A binder for this site on uracil-DNA glycosylase, a DNA repair enzyme from an alphaherpesvirus, faced a mixed chemical problem. The surface consisted mostly of loops, with polar and charged groups set among prolines, aromatic rings and a leucine. Covering such a surface displaces water, which is favorable for the greasy parts but costly for any polar group left without a partner.

The target sequence: MPYTRHALREYERRSRVEQVLPPKADIFAWTRYAAPEDIKVVILGQDPYHSRGQAHGLAFSVNRGVPVPPSLQNIYAAVQKNFPGAPRPSHGCLEDWARRGVLLLNTSLTVRSGAPGSHSSLGWGRLVHAVLARLSAESGPLVFMLWGAHAQRAFGAAGKRHLVLTYSHPSPLSRAPFVHCTHFAEANAFLEQHGRGGVDWSIV

The starting nanobody: EVQLVESGGGLVQTGDSLRLSCAASGSTFGVDHSAWFRQAPGKQRELVARVSSDGSTSYADFAKVRFTISRDTAKQTVYLQMSSLRPEDTAVYYCAVDISNQLYWGQGTQVTVSS

This is the structural model for those sequences.
């Protein structure tokens, strides 16, 4: 895609003069866990975690061995409330969700270490928009989970066959407590109604 | 690295007003979500007010008439305007911000309201 080449040229320019996260090998990790036709749910993030060792290319996810960030703790609490009896994960790696058809996509795919938002104008937004538009046009019914104003503003239109769910951001500072978010059960009900099967939201 | 610098605290009399400021440095993103908390001696830290990334606000019951949270996204600064201060408002006031799913705390600024 022409947007990919443009963004990679800007990435290489930045990487010569600053430390860029996640590692280069992980920038497109979100593409490697499921084929496009197997995607069932899209969760839109903002940019990668900006401390070394955290980000590995999946929105909200941190490498194993890294403390679970506060927003992800709230996401886990909501999952447990949606599915009583679900175990509480001791780590923040969401690769199992990605393998199960959850697209964990940030609108900016890179960031300068220690400087959140530093790559927001680097050109990733056009690439991400094109990916979402193509996925929306070419896939079966999807669920979009848009948590907070950034995700909701960054999201384009979805076809009528898709379910678009909005809620407050999972931040502990958000107005509505995320623990009451019912998106995980709603997504599964929608996916099962459309013959796609629900997502196993448990993480071990 | 992202750092928060609070300012504007001090010693004031009952009925006075103060404006607290919290400036975030080291980020080019706007602060996604922010809040002010306070902690009086011997008490737990409690929420005062919050503002979300879309500009919506909410307040603890004790604050919703007398206090106003606002932000200046160009300056990456969050404000707490406090009016009609009372001795029970005496506390260390802490700024908390969420930037890219990481939560940051300031070191706090003391507000002391004398009778």
């Amino acid at each position: 895609m022409p947007y990919t080449r443009h963004a990679l040229r800007e990435y290489e320019r930045r990487s010569r003069v600053e430390q860029v996260l996640p590692p280069k090998a992980d920038i497109f990790a979100w593409t490697r866990y499921a084929a496009p036709e197997d995607i069932k749910v899209v969760i839109l993030g903002q940019d990668p975690y900006h401390s070394r060792g955290q980000a590995h290319g999946l929105a909200f996810s941190v490498n194993r061995g890294v403390p679970v960030p506060p927003s992800l703790q709230n996401i886990y609490a909501a999952v447990q409330k949606n599915f009583p009896g679900a175990p509480r994960p001791s780590h923040g790696c969401l690769e199992d969700w990605a393998r199960r058809g959850v697209l964990l996509l940030n609108t900016s795919l890179t960031v300068r270490s220690g400087a959140p938002g530093s790559h927001s104008s680097l050109g990733w937004g056009r690439l991400v928009h094109a990916v979402l538009a193509r996925l929306s046009a070419e896939s079966g019914p999807l669920v979009f989970m848009l948590w907070g104003a950034h995700a909701q503003r960054a999201f384009g239109a979805a076809g009528k066959r898709h379910l678009v769910l909005t809620y407050s951001h999972p931040s502990p500072l958000s107005r509505a407590p995320f623990v009451h978010c019912t998106h995980f059960a709603e997504a599964n009900a929608f996916l099962e109604q459309h013959g796609r099967g629900g997502v196993d939201w448990s993480i071990v | 690295e992202v750092q928060l610098v609070e300012s504007g605290g001090g010693l004031v009399q009952t009925g006075d007003s103060l404006r607290l400021s919290c400036a975030a440095s080291g980020s080019t993103f706007g602060v996604d979500h922010s809040a002010w908390f306070r902690q009086a001696p011997g008490k737990q830290r409690e929420l005062v007010a919050r503002v979300s990334s879309d500009g919506s606000t909410s307040y603890a019951d004790f604050a919703k008439v007398r206090f106003t949270i606002s932000r200046d996204t160009a300056k990456q600064t969050v404000y707490l305007q406090m009016s009609s201060l009372r001795p029970e408002d005496t506390a260390v006031y802490y700024c908390a911000v969420d930037i890219s799913n990481q939560l940051y705390w300031g070191q706090g600024t003391q507000v002391t309201v004398s009778s």

Residues are numbered sequentially along each chain, without an antibody numbering scheme. A script chose the mutations, and each variant was built on the running best and compared with it. All structures and changes in binding described here were predicted, and none was measured.

## Variant 1: p.Asp98Ser

The CDR3 mutation p.Asp98Ser was predicted to destabilize the complex severely. Asp98 had rested against the target's Ser171 and hydrogen-bonded to it, whereas the serine variant could not be placed reliably. The shorter, neutral side chain probably could not stand in for the carboxylate. The starting design remained the running best.

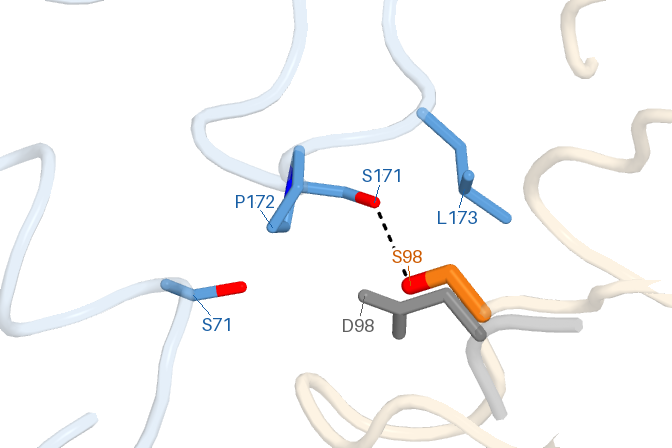
The p.Asp98Ser site, with the old side chain in gray, the new one in orange, and target residues Ser71, Ser171, Pro172 and Leu173 in blue. Dashes in these pictures mark polar contacts in a single prediction; some don't hold up in repeat predictions, and the text doesn't count them.

## Variant 2: p.Ser34Arg

With p.Ser34Arg in CDR1, the nanobody outperformed the starting design in silico and became the running best. Serine and arginine both merely grazed the target's Leu173, so the local contacts did not explain the gain. Elsewhere, binder Val31 gained packing against target Gln46, and binder Asp98 against Leu173, while binder Ser27 and Thr28 gave up contacts around target Pro116 and Gly117. The benefit may have been indirect.

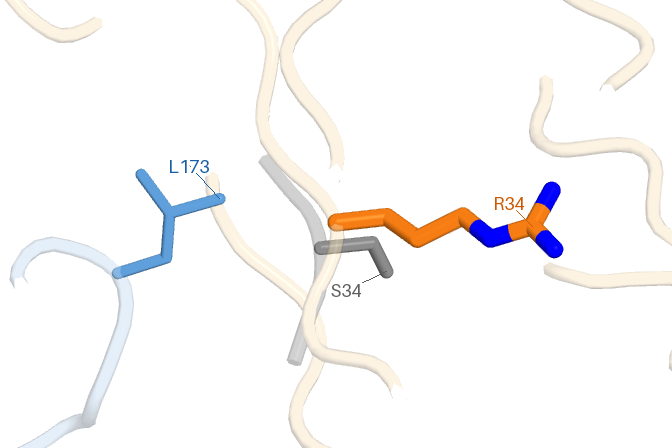
The p.Ser34Arg mutation beside the target's Leu173.

## Variant 3: p.Arg50Thr

The predicted effect of p.Arg50Thr, in CDR2, was negative. Arg50 had lain against the target's Ser174 and hydrogen-bonded to its backbone. Threonine only brushed target Leu173 and was probably too short to span the gap, so arginine stayed.

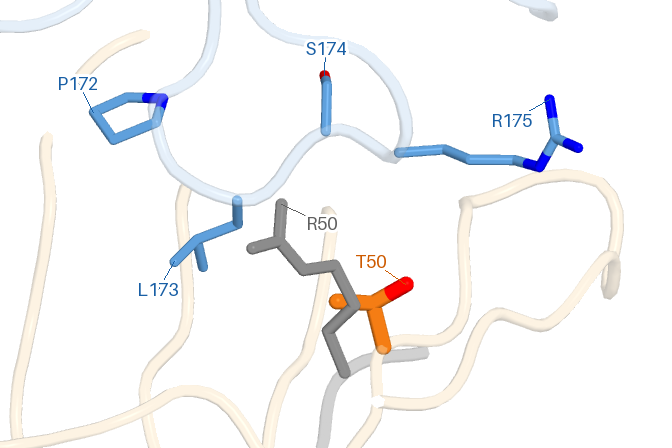
The p.Arg50Thr site with target residues Pro172, Leu173, Ser174 and Arg175.

## Variant 4: p.Ile99Arg

A variant carrying p.Ile99Arg in CDR3 underperformed badly in silico and was dropped. Ile99 had made a nonpolar contact with the ring of target Pro116, and with arginine there was no dependable model of the complex. A long, charged side chain seemed a poor match for that small hydrophobic surface.

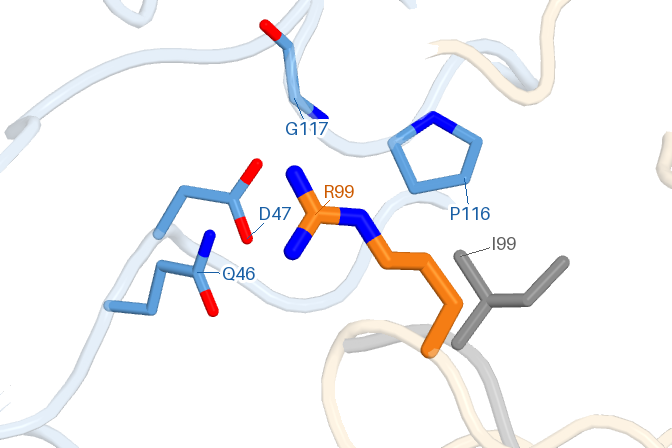
The p.Ile99Arg mutation among target residues Gln46, Asp47, Pro116 and Gly117.

## Variant 5: p.Ser52Tyr and p.Asn101Tyr

Together, p.Ser52Tyr in CDR2 and p.Asn101Tyr in CDR3 were predicted to destabilize the complex greatly. Ser52 had hardly reached target Arg175, but Asn101 had nestled against the target's Tyr49, Phe60 and Ser71, hydrogen-bonding to Ser71 and His169. The variant had no convincing binding position and was discarded. Crowding by tyrosine at 101 was a plausible cause, although the mutations were not separated.

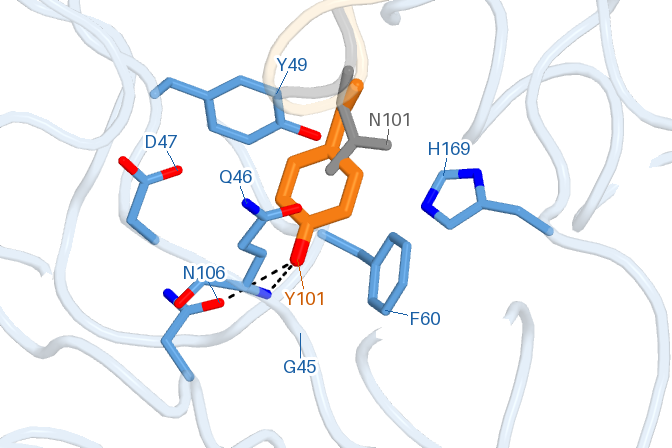
The p.Asn101Tyr site with target residues including Tyr49, Phe60, Asn106 and His169.

## Variant 6: p.Arg50Thr and p.Tyr104Trp

Pairing p.Arg50Thr in CDR2 with p.Tyr104Trp in CDR3 had a strongly negative predicted effect, and neither was kept. Arg50 had hydrogen-bonded to the backbone of target Ser174, and Tyr104 to target His50. The new complex was too uncertain to interpret. Since threonine alone had cost less, the bulkier tryptophan probably added to the damage.

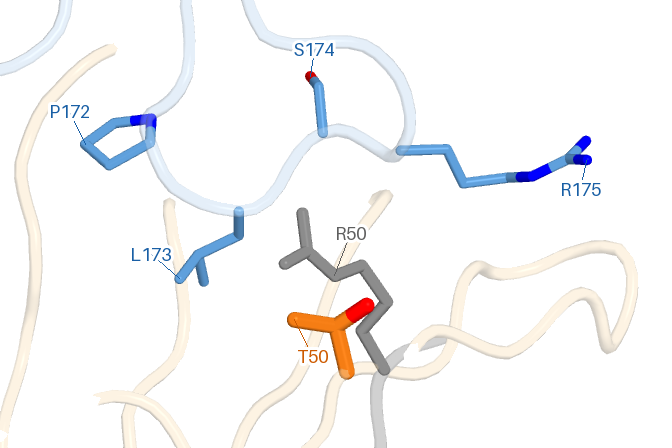
The p.Arg50Thr mutation beside the target stretch from Pro172 to Arg175.

## Variant 7: p.Val31Pro and p.Ile99Val

The combination of p.Val31Pro in CDR1 and p.Ile99Val in CDR3 was predicted to stabilize the complex, and both joined Arg34 in the running best. Pro31 preserved the packing against target Gln46 and His150, as did Val99 against target Pro116. Binder Phe29 gained a backbone-to-backbone hydrogen bond with Pro116, and binder His33 settled against target Ser174. Proline may have stiffened CDR1 in a useful shape, but neither mutation could be credited alone.

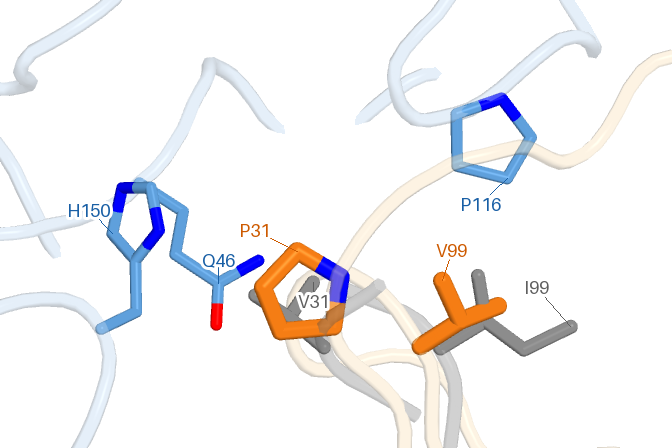
The p.Val31Pro and p.Ile99Val mutations with target residues Gln46, Pro116 and His150.

## Variant 8: p.Arg34Pro and p.Ser56Gly

With p.Arg34Pro in CDR1 and p.Ser56Gly in CDR2, the design underperformed in silico by a wide margin and was set aside. Arg34 had only skimmed target Leu173, and Ser56 target Arg175, and their replacements made no lasting contact. Binder Phe29, Pro31 and His33 also lost interactions with target Pro116, Gln46 and Ser174, respectively. Proline restricts a backbone and glycine loosens it, so altered loop shapes may have been responsible.

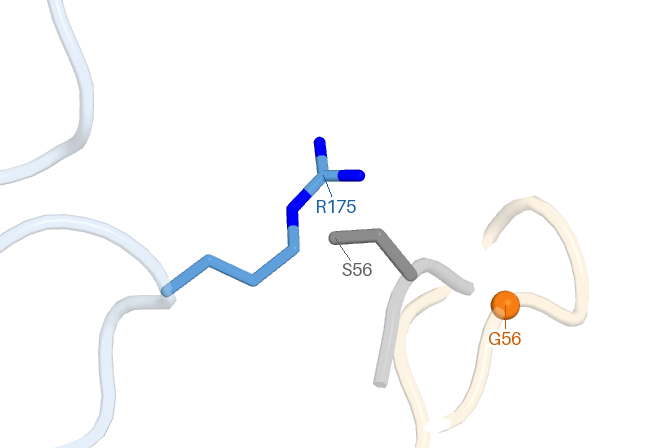
The p.Ser56Gly site with the target's Arg175.

## Variant 9: p.Asn101Ala and p.Tyr104Lys

For the CDR3 pair p.Asn101Ala and p.Tyr104Lys, the predicted effect was sharply negative. Asn101 had hydrogen-bonded to target Ser71 and Tyr104 to target His50, and no trustworthy arrangement emerged without them. Alanine lacks the amide, and lysine swaps a ring for a flexible, charged chain. Either could have mattered, and both were dropped.

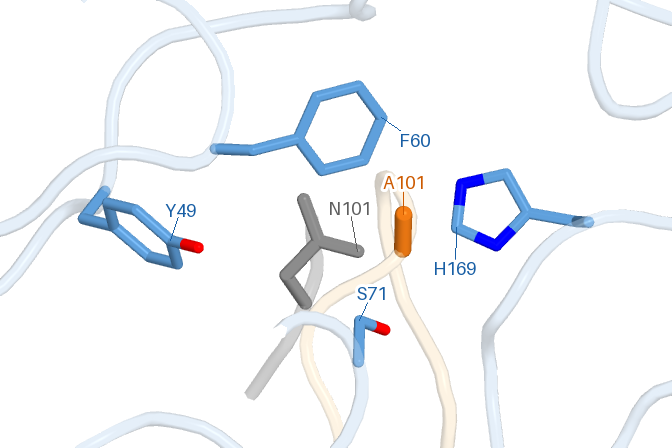
The p.Asn101Ala mutation among target residues Tyr49, Phe60, Ser71 and His169.

## Variant 10: p.Ser56Arg and p.Ser100Tyr

Introducing p.Ser56Arg in CDR2 and p.Ser100Tyr in CDR3 was predicted to destabilize the complex substantially, so the running best stood. Where Ser56 had lightly touched target Arg175, arginine brought a second positive charge close, presumably causing repulsion. Tyr100 exchanged serine's hydrogen bond to target Asp47 for one to Gln46, and pressed against both residues as well as target Pro116 and Gly117. Binder Phe29 lost its backbone bond to Pro116. This variant alone could not apportion the blame.

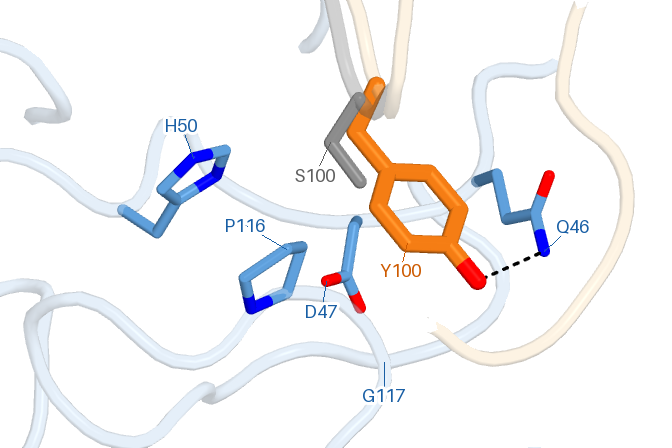
The p.Ser100Tyr site with target residues Gln46, Asp47, His50, Pro116 and Gly117.

## Variant 11: p.Thr57Phe and p.Asn101Ser

The variant combining p.Thr57Phe in CDR2 with p.Asn101Ser in CDR3 heavily underperformed in silico and was not retained. Phe57 lost threonine's faint contact with target Arg175, while Ser101 still reached target Tyr49 but no longer Phe60 or Ser71. Binder His33 also slipped off target His169. A new salt bridge from binder Asp54 to Arg175 evidently did not compensate.

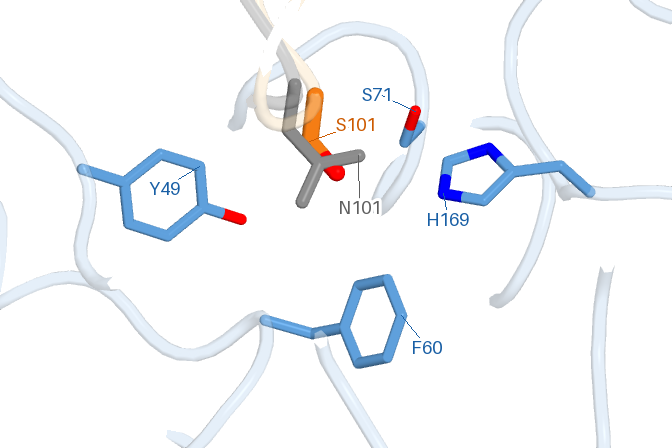
The p.Asn101Ser mutation with target residues Tyr49, Phe60, Ser71 and His169.

## Variant 12: p.Ser53Trp

In CDR2, p.Ser53Trp had an essentially neutral predicted effect. Serine had no consistent partner, and even tryptophan only just reached the target's Arg153. The position appeared too peripheral for the extra bulk to matter, and serine stayed.

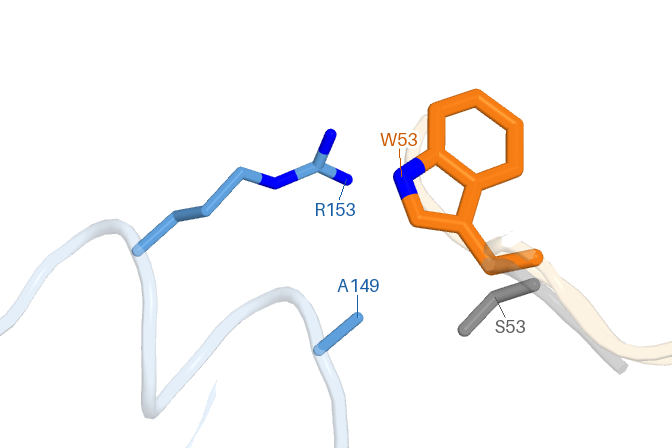
The p.Ser53Trp site with target residues Ala149 and Arg153.

## Variant 13: p.Asn101Ser

On its own, p.Asn101Ser in CDR3 was predicted to destabilize the complex strongly and was rejected. Serine again kept the contact with target Tyr49 but lost asparagine's packing against Phe60 and Ser71 and its hydrogen bond to Ser71. Binder Ser56 gained a hydrogen bond to target Arg175, yet shortening residue 101 was enough for a large loss without any change at 57.

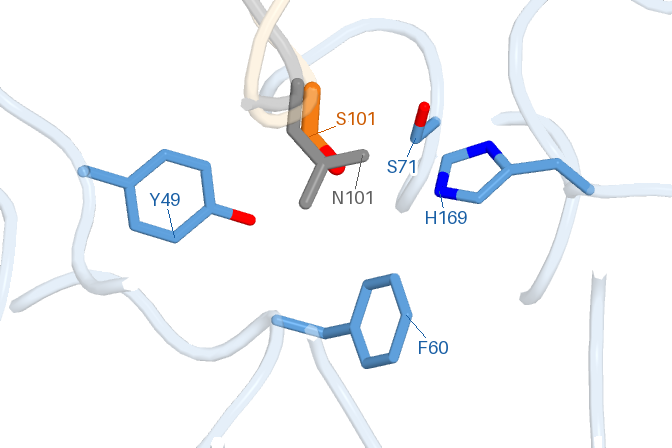
Target residues Tyr49, Phe60, Ser71 and His169 around p.Asn101Ser.

## Variant 14: p.Asn101Val

At the same CDR3 position, p.Asn101Val far underperformed the running best in silico. Valine preserved the packing against target Tyr49, Phe60 and Ser71 but lost the hydrogen bond to Ser71, and binder His33 lost contact with target Ser171. Filling the space was apparently insufficient without a polar group, so Asn101 remained.

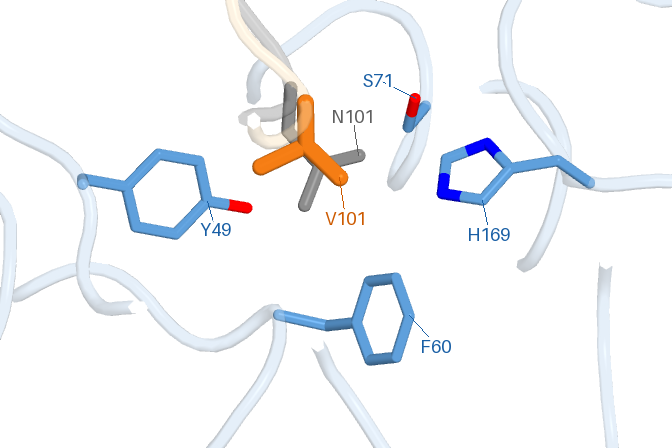
The p.Asn101Val site with target residues Tyr49, Phe60, Ser71 and His169.

## Variant 15: p.Ser27Asn and p.Leu103Asp

The predicted effect of p.Ser27Asn in CDR1 with p.Leu103Asp in CDR3 was large and negative. Asn27 gave up serine's hydrogen bond to target Arg112 for glancing contact with Ala115 and Pro116. Leu103 had leaned on target Leu173, whereas aspartate lay against target Pro70. Replacing a hydrophobic pairing with a charge was probably costly, though either mutation could have contributed. Neither was carried forward.

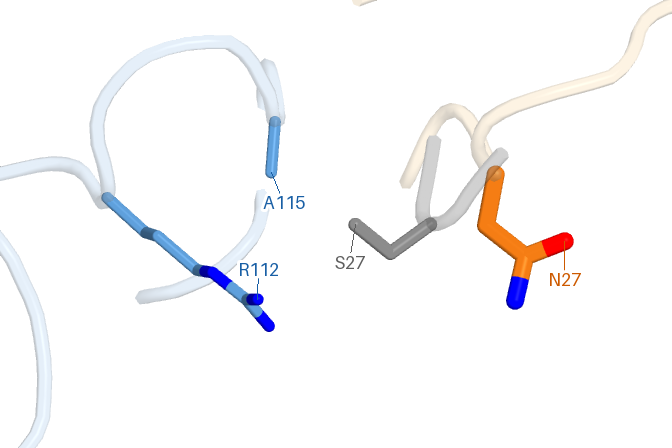
The p.Ser27Asn mutation with target residues Arg112 and Ala115.

## Variant 16: p.Ser100Tyr

Tested alone, p.Ser100Tyr in CDR3 greatly underperformed in silico and was discarded. Tyrosine again traded the hydrogen bond with target Asp47 for one with Gln46, spreading over both and onto Pro116 and Gly117. Binder Phe29, Pro31 and His33 lost interactions with target Pro116, His150 and His169, respectively, suggesting that the ring made room for itself at CDR1's expense. The large loss did not require Arg56.

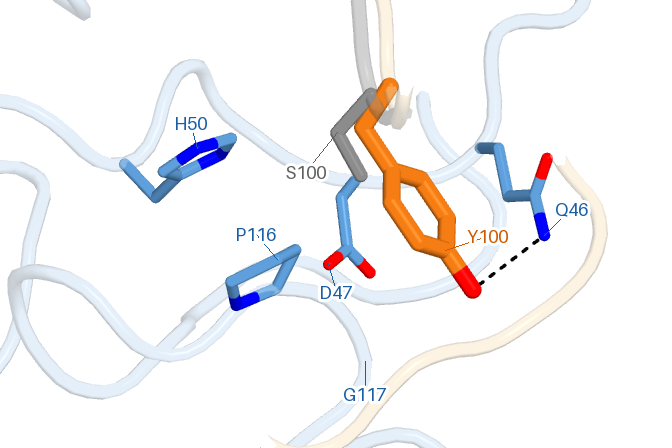
Target residues Gln46, Asp47, His50, Pro116 and Gly117 around p.Ser100Tyr.

## Variant 17: p.Ser56Asp

The CDR2 mutation p.Ser56Asp was predicted to stabilize the complex and entered the running best. Serine's marginal contact with target Arg175 became a salt bridge. Binder Arg50 also packed against Arg175, and the backbone of binder Thr57 hydrogen-bonded to it. The negative charge may have held this flexible target side chain where its neighbors could engage it.

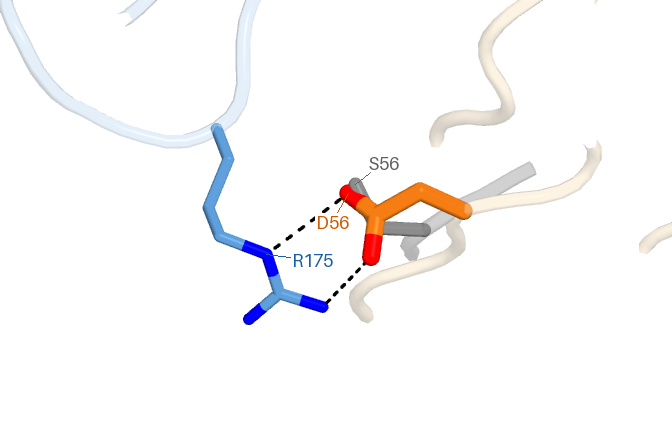
The p.Ser56Asp site with the target's Arg175.

## The overall best and its lessons

Variant 17 was the overall best, carrying p.Val31Pro, p.Ser34Arg, p.Ser56Asp and p.Ile99Val. It far outperformed the starting nanobody in silico, and its interface was modelled with confidence.

Its sequence: EVQLVESGGGLVQTGDSLRLSCAASGSTFGPDHRAWFRQAPGKQRELVARVSSDGDTSYADFAKVRFTISRDTAKQTVYLQMSSLRPEDTAVYYCAVDVSNQLYWGQGTQVTVSS

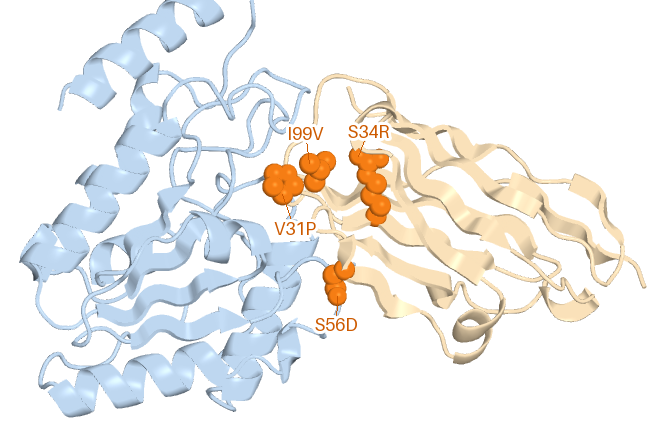
The whole final complex, with the target in pale blue, the binder in pale orange and the side chains that differ from the start as orange spheres.

The predictions favored a closely fitted CDR3 with compact polar side chains: Asp98 for target Ser171, Ser100 for target Asp47, and Asn101 for both packing and hydrogen bonding among target Tyr49, Phe60 and Ser71. Beside these, they favored a branched hydrophobic residue at 99 against target Pro116. Leu103 against target Leu173 and Tyr104 against target His50 also looked useful, though they were changed only in paired variants.

In CDR2, the models preferred the long reach of Arg50 and an acid at 56 facing target Arg175. In CDR1, they preferred Arg34, for unclear reasons, and Pro31, tested only alongside Val99.

They argued against shrinking residue 101 or making it nonpolar, and against serine at 98, arginine at 99 and a bulky ring at 100. Less directly, they disfavored proline at 34, positive charge at 56 and an acid at 103. Overall, they favored preserving CDR3's polar fit and adding a complementary charge at the edge of the interface.